# Mutating a minibinder against a Xanthomonadaceae DNA primase

The binder covers a mostly helical surface of DNA primase from Xanthomonadaceae, where aliphatic side chains and a tryptophan lie among polar and charged residues. Every verdict on binding comes from a predicted interface, so structures and outcomes alike are computed, not measured.

The target, possibly one domain of the protein: MSFALDVVLSRLDGVQRNRRGHRARCPSCGGRSRKLSISEVDDGKVLLSCHAGCETADVLAAIELQWSDLFPERLAPTTPEQRAEWRRSIRESQWPAAVAALSIEVEVAHVAANAVRLGDTLSDDDMARLNLACSRIARAKAVLIDR

The starting design, a 94-residue minibinder: SKEEEDRRILKAAEKELRKLIKEADAAKEALEEAPEPDPKLVVEAFEVLKKILEELMKVKNIPSVRSSEVLAEALKKFFDLFDVASSQYIELAN

Predicted structure:
């Protein structure tokens, strides 16, 4: 039994062991039935699944744990280099969404710029949307450029 | 294989992005050389930015995309051009 598994089980009510791991009452949706499955996989990672469909993030929040608490301590980033690699991995998962966001927001800016070129006046709502687009483009830059 | 197809798609996008890097430099230079903000040049700059994003959209899900030096340069040129174009655009809108 990993340290991560011990920590998770200690925060749950109604824990019952079975052949596949553990069952417990779900702290997110409540009730008496043991809807929450808790298991340990090959690398010592803890998996949580509520059969009522709760998001894992909600389950973790209910027992005051973070996603990092589900990983064995030996896999958690502990050095500055490991923490940098962890942050980079998260940014890589965000890269496609950041590109898609840029595409949307640049189109907004392009349409507005062409209206100004043709002599149209932008409404207050149009200007607010443009400022939002610029802000979103700046945030996407952090994902796409910062390493 | 999937990896071979991804590599072909990325290589094709890199070829187009090399052209767009030159267009982005030219558009930025034109904006900076103009004696005052020019709405036509601003619109043309956003057209280049859109073209860069169209190529990036083709490859955004390819795992090796972050290793591409061409894409890294294209993104730098994108934001360099965007900063100038958006600054002049806001000036024109006021």
């Amino acid at each position: 039994m990993s340290f991560a598994l011990d920590v998770v089980l200690s925060r749950l009510d109604g824990v019952q062991r079975n052949r596949r791991g553990h069952r417990a009452r779900c702290p997110s949706c409540g009730g008496r039935s043991r809807k929450l499955s808790i298991s340990e996989v090959d690398d010592g990672k803890v998996l949580l699944s509520c059969h009522a469909g709760c998001e894992t993030a909600d389950v973790l929040a209910a027992i005051e744990l973070q996603w990092s608490d589900l990983f064995p301590e030996r896999l958690a980033p502990t050095t500055p280099e490991q923490r940098a690699e962890w942050r980079r991995s998260i940014r890589e998962s965000q890269w496609p969404a950041a590109v898609a966001a840029l595409s949307i927001e640049v189109e907004v800016a392009h349409v507005a710029a062409n209206a100004v070129r043709l002599g149209d006046t932008l409404s207050d709502d149009d200007m607010a949307r443009l400022n939002l687009a610029c802000s979103r483009i700046a945030r996407a830059k952090a994902v796409l450029i910062d390493r | 294989s999937k990896e071979e197809e991804d590599r072909r798609i990325l290589k094709a996008a890199e070829k187009e992005l090399r052209k767009l890097i030159k267009e982005a430099d030219a558009a930025k230079e034109a904006l900076e050389e103009a004696p005052e903000p020019d709405p036509k040049l601003v619109v043309e700059a956003f057209e280049v930015l859109k073209k860069i994003l169209e190529e990036l959209m083709k490859v955004k899900n390819i795992p090796s995309v972050r290793s591409s030096e061409v894409l890294a340069e294209a993104l730098k040129k994108f934001f360099d051009l965007f900063d100038v174009a958006s600054s002049q655009y806001i000036e024109l809108a006021n």

Each candidate is made from the best design so far and compared with it. All mutations are in the binder.

## K60F

Does K60F make the binder stick better to the target?

No, it makes predicted binding worse. The loop residue K60 lies against the target's W95, P96 and V99, and with phenylalanine there the binder cannot be placed reliably. A rigid ring may fit less easily than lysine's flexible chain.

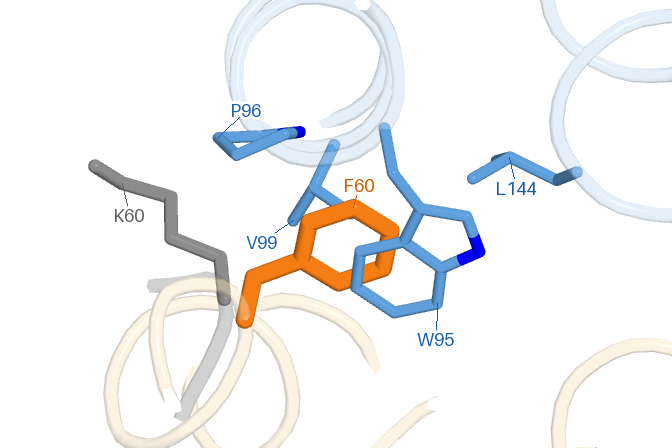
K60F is laid onto the earlier design's pose, with the old side chain gray, the new one orange and target W95, P96, V99 and L144 blue. The close-ups each come from a single predicted structure, whose polar contacts are dashed; the description keeps to bonds found in a majority of the models.

## K60W

Is K60W harmful or helpful?

Harmful, the prediction suggests. Tryptophan also leaves the binding mode uncertain, which supports the idea that bulky aromatic rings suit this spot beside the target's W95 poorly. K60 stays.

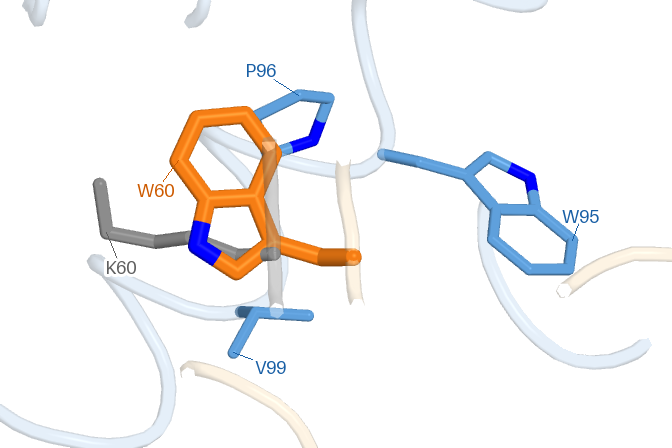
K60W is shown with target W95, P96 and V99.

## L53A

Does L53A improve binding, or is it a liability?

It improves predicted binding greatly, and this candidate becomes the best design so far. Leucine on the binder's second helix rested on the target's L102 and V106, whereas alanine meets S103. Nearby, binder K50 gains packing against target E107 but loses its packing and hydrogen bond with H110. The smaller side chain may let the helices settle together more comfortably.

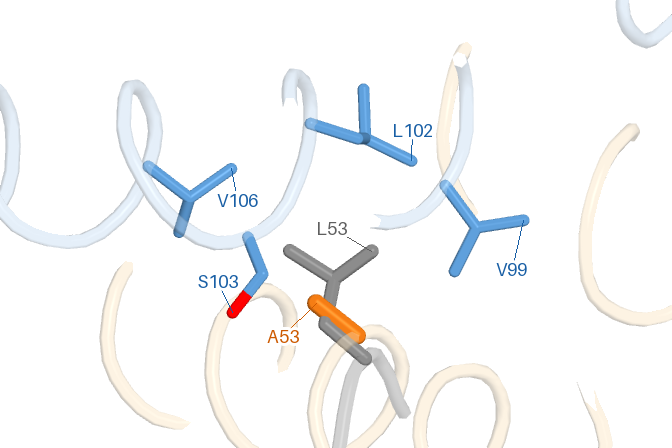
L53A is shown with target V99, L102, S103 and V106.

## M57Y+K60M+F79S

How is the favourability of binding affected by M57Y+K60M+F79S?

It is predicted to fall sharply, and no dependable complex emerges. Previously, binder M57 and K60 covered the stretch around target V99, while binder F79 nestled among target L102, I137, K141, L144 and I145. Small, polar serine could leave that greasy patch uncovered, but the three effects cannot be separated.

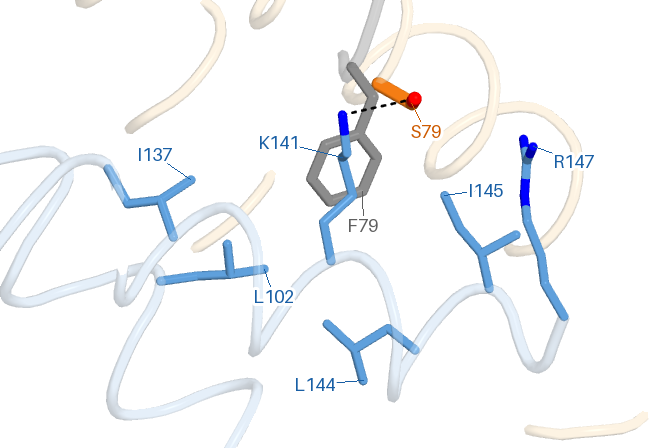
F79S is shown with target L102, I137, K141, L144 and I145.

## N61F

Is binding better after N61F, or not?

Not better; predicted binding is about the same. Asparagine in the binder's loop only grazes the target's P96, while phenylalanine leans on it. The added contact brings no evident benefit, and N61 stays.

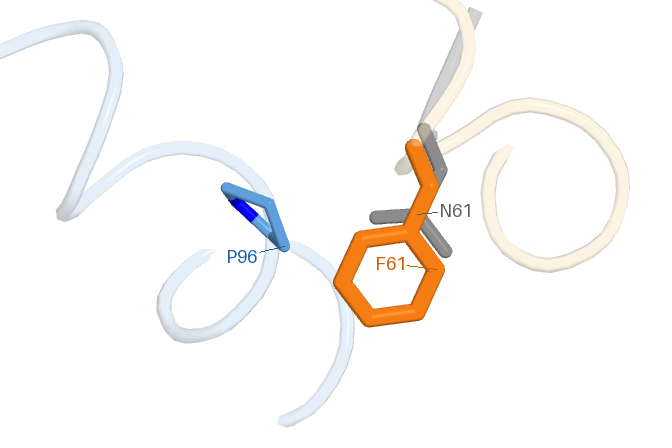
N61F is shown with target P96.

## F79Q

Would F79Q give the binder a firmer hold on the target?

No, it makes predicted binding far worse, and the binder's placement becomes uncertain. F79, on the third helix, is surrounded by the target's L102, I137, K141, L144 and I145. Glutamine's polar amide is probably a poor substitute for a ring in this largely nonpolar setting, and here no other mutation shares the blame.

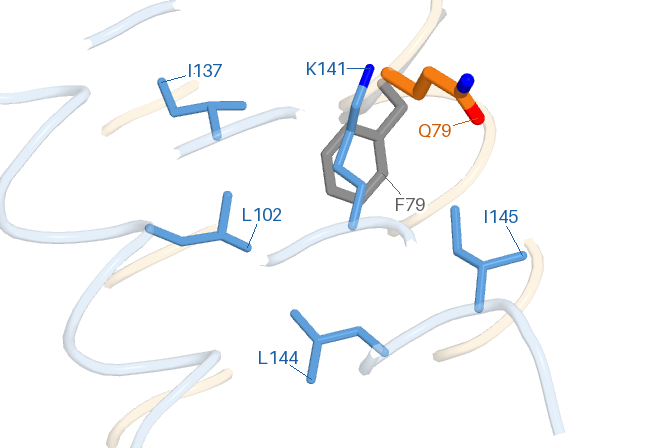
F79Q is shown with target L102, I137, K141, L144 and I145.

## E47D

Is E47D harmful or helpful?

Neither, going by the prediction. Aspartate keeps the charge but, being shorter, hardly reaches the target's H110, on which glutamate rested. Binder F46 also loses touch with target A113. Neither loss seems costly, and E47 is retained.

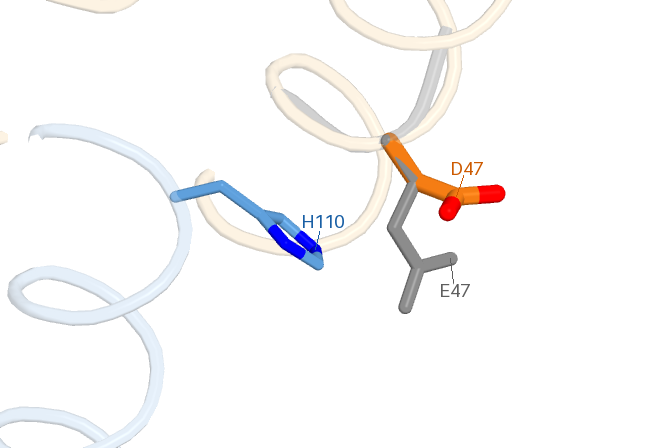
E47D is shown with target H110, the old binder laid onto the new pose.

## F82H

Does F82H improve binding, or is it a liability?

Neither; it is computed to be roughly neutral and is not kept. Phenylalanine touches the target's C134 and I137, histidine only I137. Elsewhere, binder L49 picks up target V106, and binder Y89 loses a hydrogen bond to the backbone of target A112. Histidine's flat ring may preserve enough packing despite its polarity.

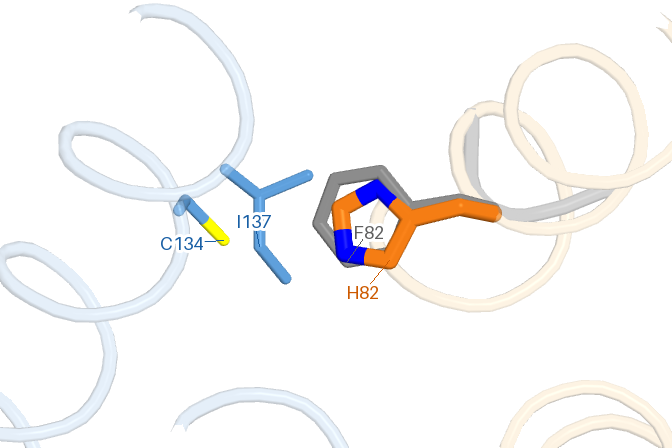
F82H is shown with target C134 and I137, the old binder laid onto the new pose.

## A53S+R66E+F79V

What does A53S+R66E+F79V do to the favourability of binding?

It goes down steeply in the prediction, leaving no trustworthy arrangement to inspect. The mutations add a hydroxyl where alanine met target S103, reverse a charge beside target W95, and shrink the side chain facing target I137 and its neighbours. Losing the binder's F79 is a plausible cause given F79Q, though the others may contribute.

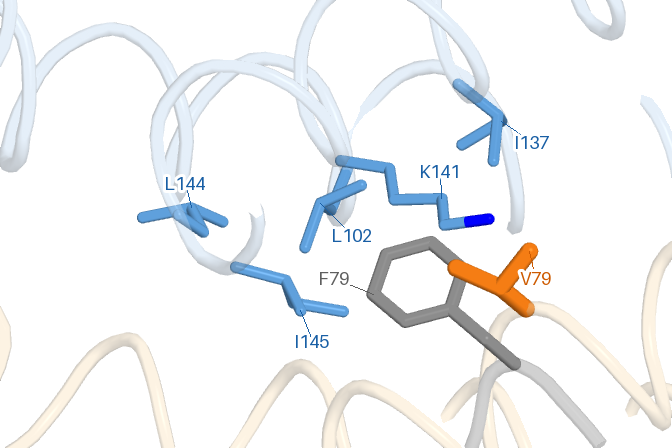
F79V is shown with target L102, I137, K141, L144 and I145.

## L56V+F79Q+F82Y

Is binding better after L56V+F79Q+F82Y, or not?

It is predicted to be far worse, with no convincing fit to the target. Beforehand, binder L56 only brushed target V99 and L102, and binder F82 lay on target C134 and I137. F79Q is very damaging by itself, so this candidate says little about its companions.

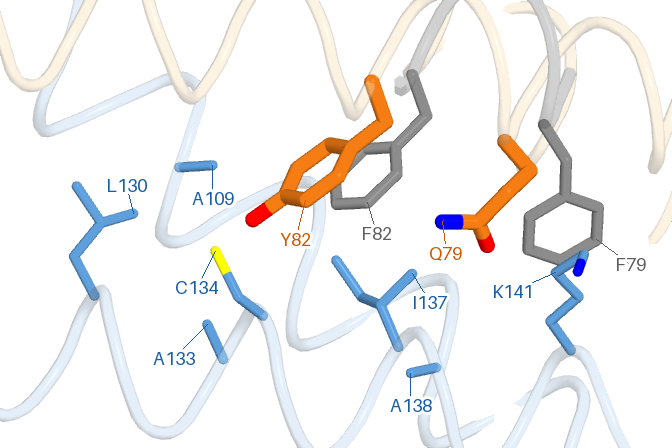
F79Q+F82Y is shown with target residues including C134, I137 and K141.

## F46A+L71Q+A93F

Does F46A+L71Q+A93F help the binder stick?

No, predicted binding stays roughly where it was, and the mutations are set aside. F46A gives up the target's A109 and A113 while keeping H110. L71Q turns a glancing contact with target W95 into a fuller one, and A93F spreads from target M127 onto V116, L122 and L130 as well. Binder K50 regains target H110, while binder Y89 loses target V116. Gains and losses may cancel.

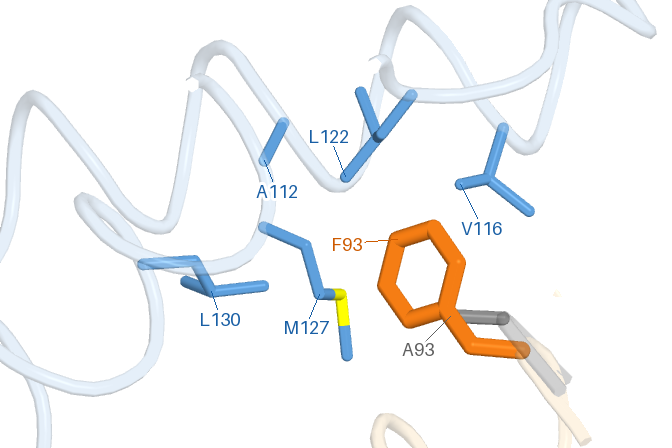
A93F is shown with target A112, V116, L122, M127 and L130.

## E54A+L71V+Y89L

Is E54A+L71V+Y89L harmful or helpful?

Very helpful, according to the prediction, and all three join L53A in the best design so far. Binder V71 sits against target W95, which leucine scarcely reached. Binder L89 keeps tyrosine's packing with target A112, A113, V116 and L130, without the hydrogen bond to the A112 backbone. Binder position 54 has no consistent target contact before or after.

Binder L49 and K50 also gain contact with target V106, and the K50 hydrogen bond to target H110 returns. A better nonpolar fit could explain the improvement, but no single mutation can be credited.

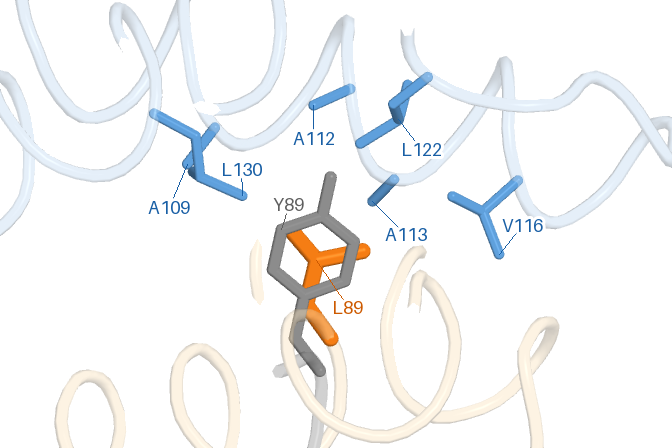
Y89L is shown with target residues including A112, A113, V116 and L130.

## F82H in the L53A+E54A+L71V+Y89L design

Is F82H an improvement or a liability in this setting?

Neither; it is again predicted to be about neutral. Histidine keeps the target's C134 and I137 but gives up V106, while binder F46 and F79 lose target A113 and L144, respectively. The position seems to tolerate a more polar ring, though F82 stays.

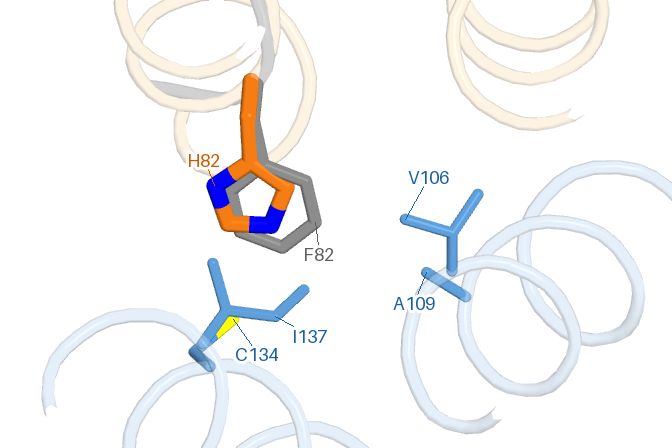
F82H is shown with target V106, A109, C134 and I137.

## P39V+K60T+R66Q

How does the favourability of binding respond to P39V+K60T+R66Q?

It is essentially unaffected in the prediction, and the candidate is not adopted. P39V keeps target R117 and adds V116, while K60T keeps target P96 and V99 and adds W95. R66Q retains target E92 and W95 and forms a hydrogen bond to the E92 backbone. Binder A53 also reaches target L102. The contacts do not explain why these additions bring no gain.

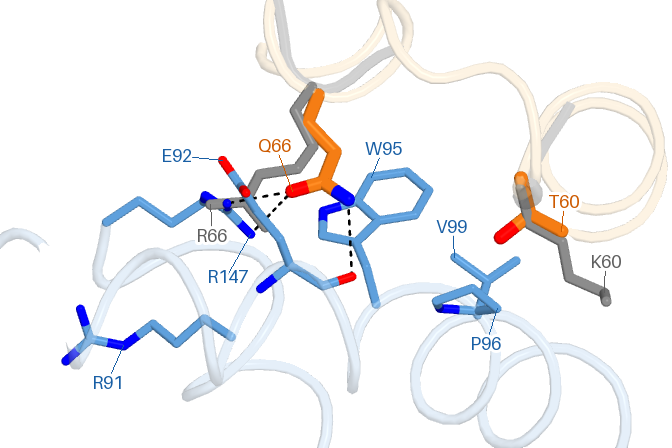
K60T+R66Q is shown with target residues including E92, W95, P96 and V99.

## L75V

Is binding better after L75V, or not?

Not better; modelled binding is about unchanged, so L75 remains. Leucine touches the target's L144, and valine touches I145 too. Binder L56 and I90 gain target V99 and M127, respectively, but binder F46 loses target A113, and binder L49 and F82 lose target V106. Packing appears to be merely redistributed.

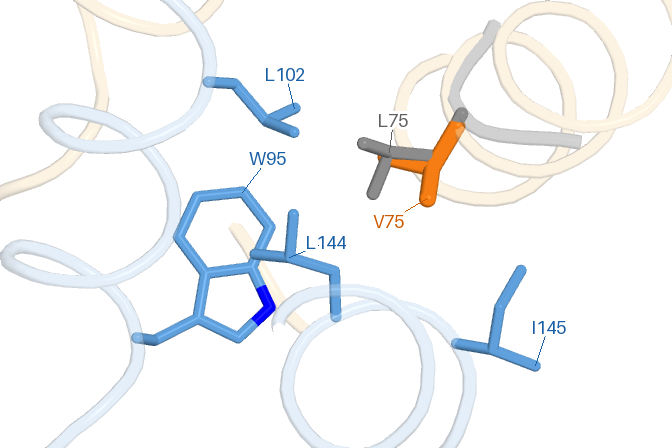
L75V is shown with target W95, L102, L144 and I145.

## What this target wants from a binder

The best design overall carries L53A+E54A+L71V+Y89L. Its interface is confidently modelled, and it is predicted to bind far better than the start.

Its sequence: SKEEEDRRILKAAEKELRKLIKEADAAKEALEEAPEPDPKLVVEAFEVLKKIAAELMKVKNIPSVRSSEVVAEALKKFFDLFDVASSQLIELAN

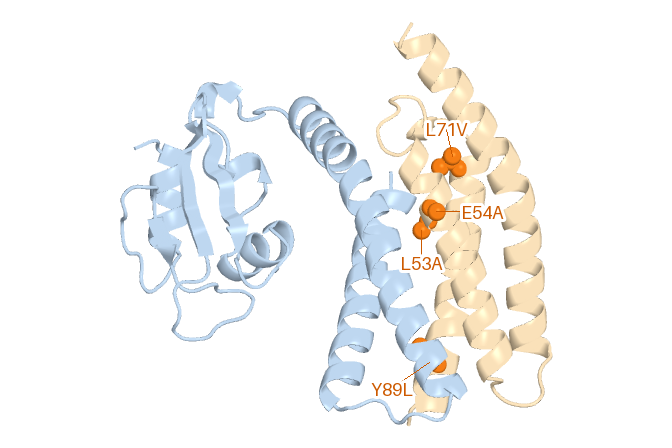
The whole final complex is shown with the target pale blue, the binder pale orange and side chains that differ from the start as orange spheres.

The predictions favor a largely nonpolar face on the binder's second and third helices. The clearest preferences are phenylalanine at binder position 79, against target L102, I137, K141, L144 and I145, and a small alanine at binder position 53, opposite target S103. The binder's A54, V71 and L89 are favored as a set, with the valine on target W95 and the leucine on the patch around target V116. Binder K50 adds a salt bridge to target E107 and a hydrogen bond to H110, though no mutation tests it.

The predictions argue against replacing the binder's F79, restoring leucine at 53, or putting a large aromatic ring at 60, where lysine serves and threonine is tolerated in combination. Binder positions 47, 61, 75 and 82 accept the single mutations tried without clear gain. Overall, a side chain's fit appears to matter more than how much of the target it touches.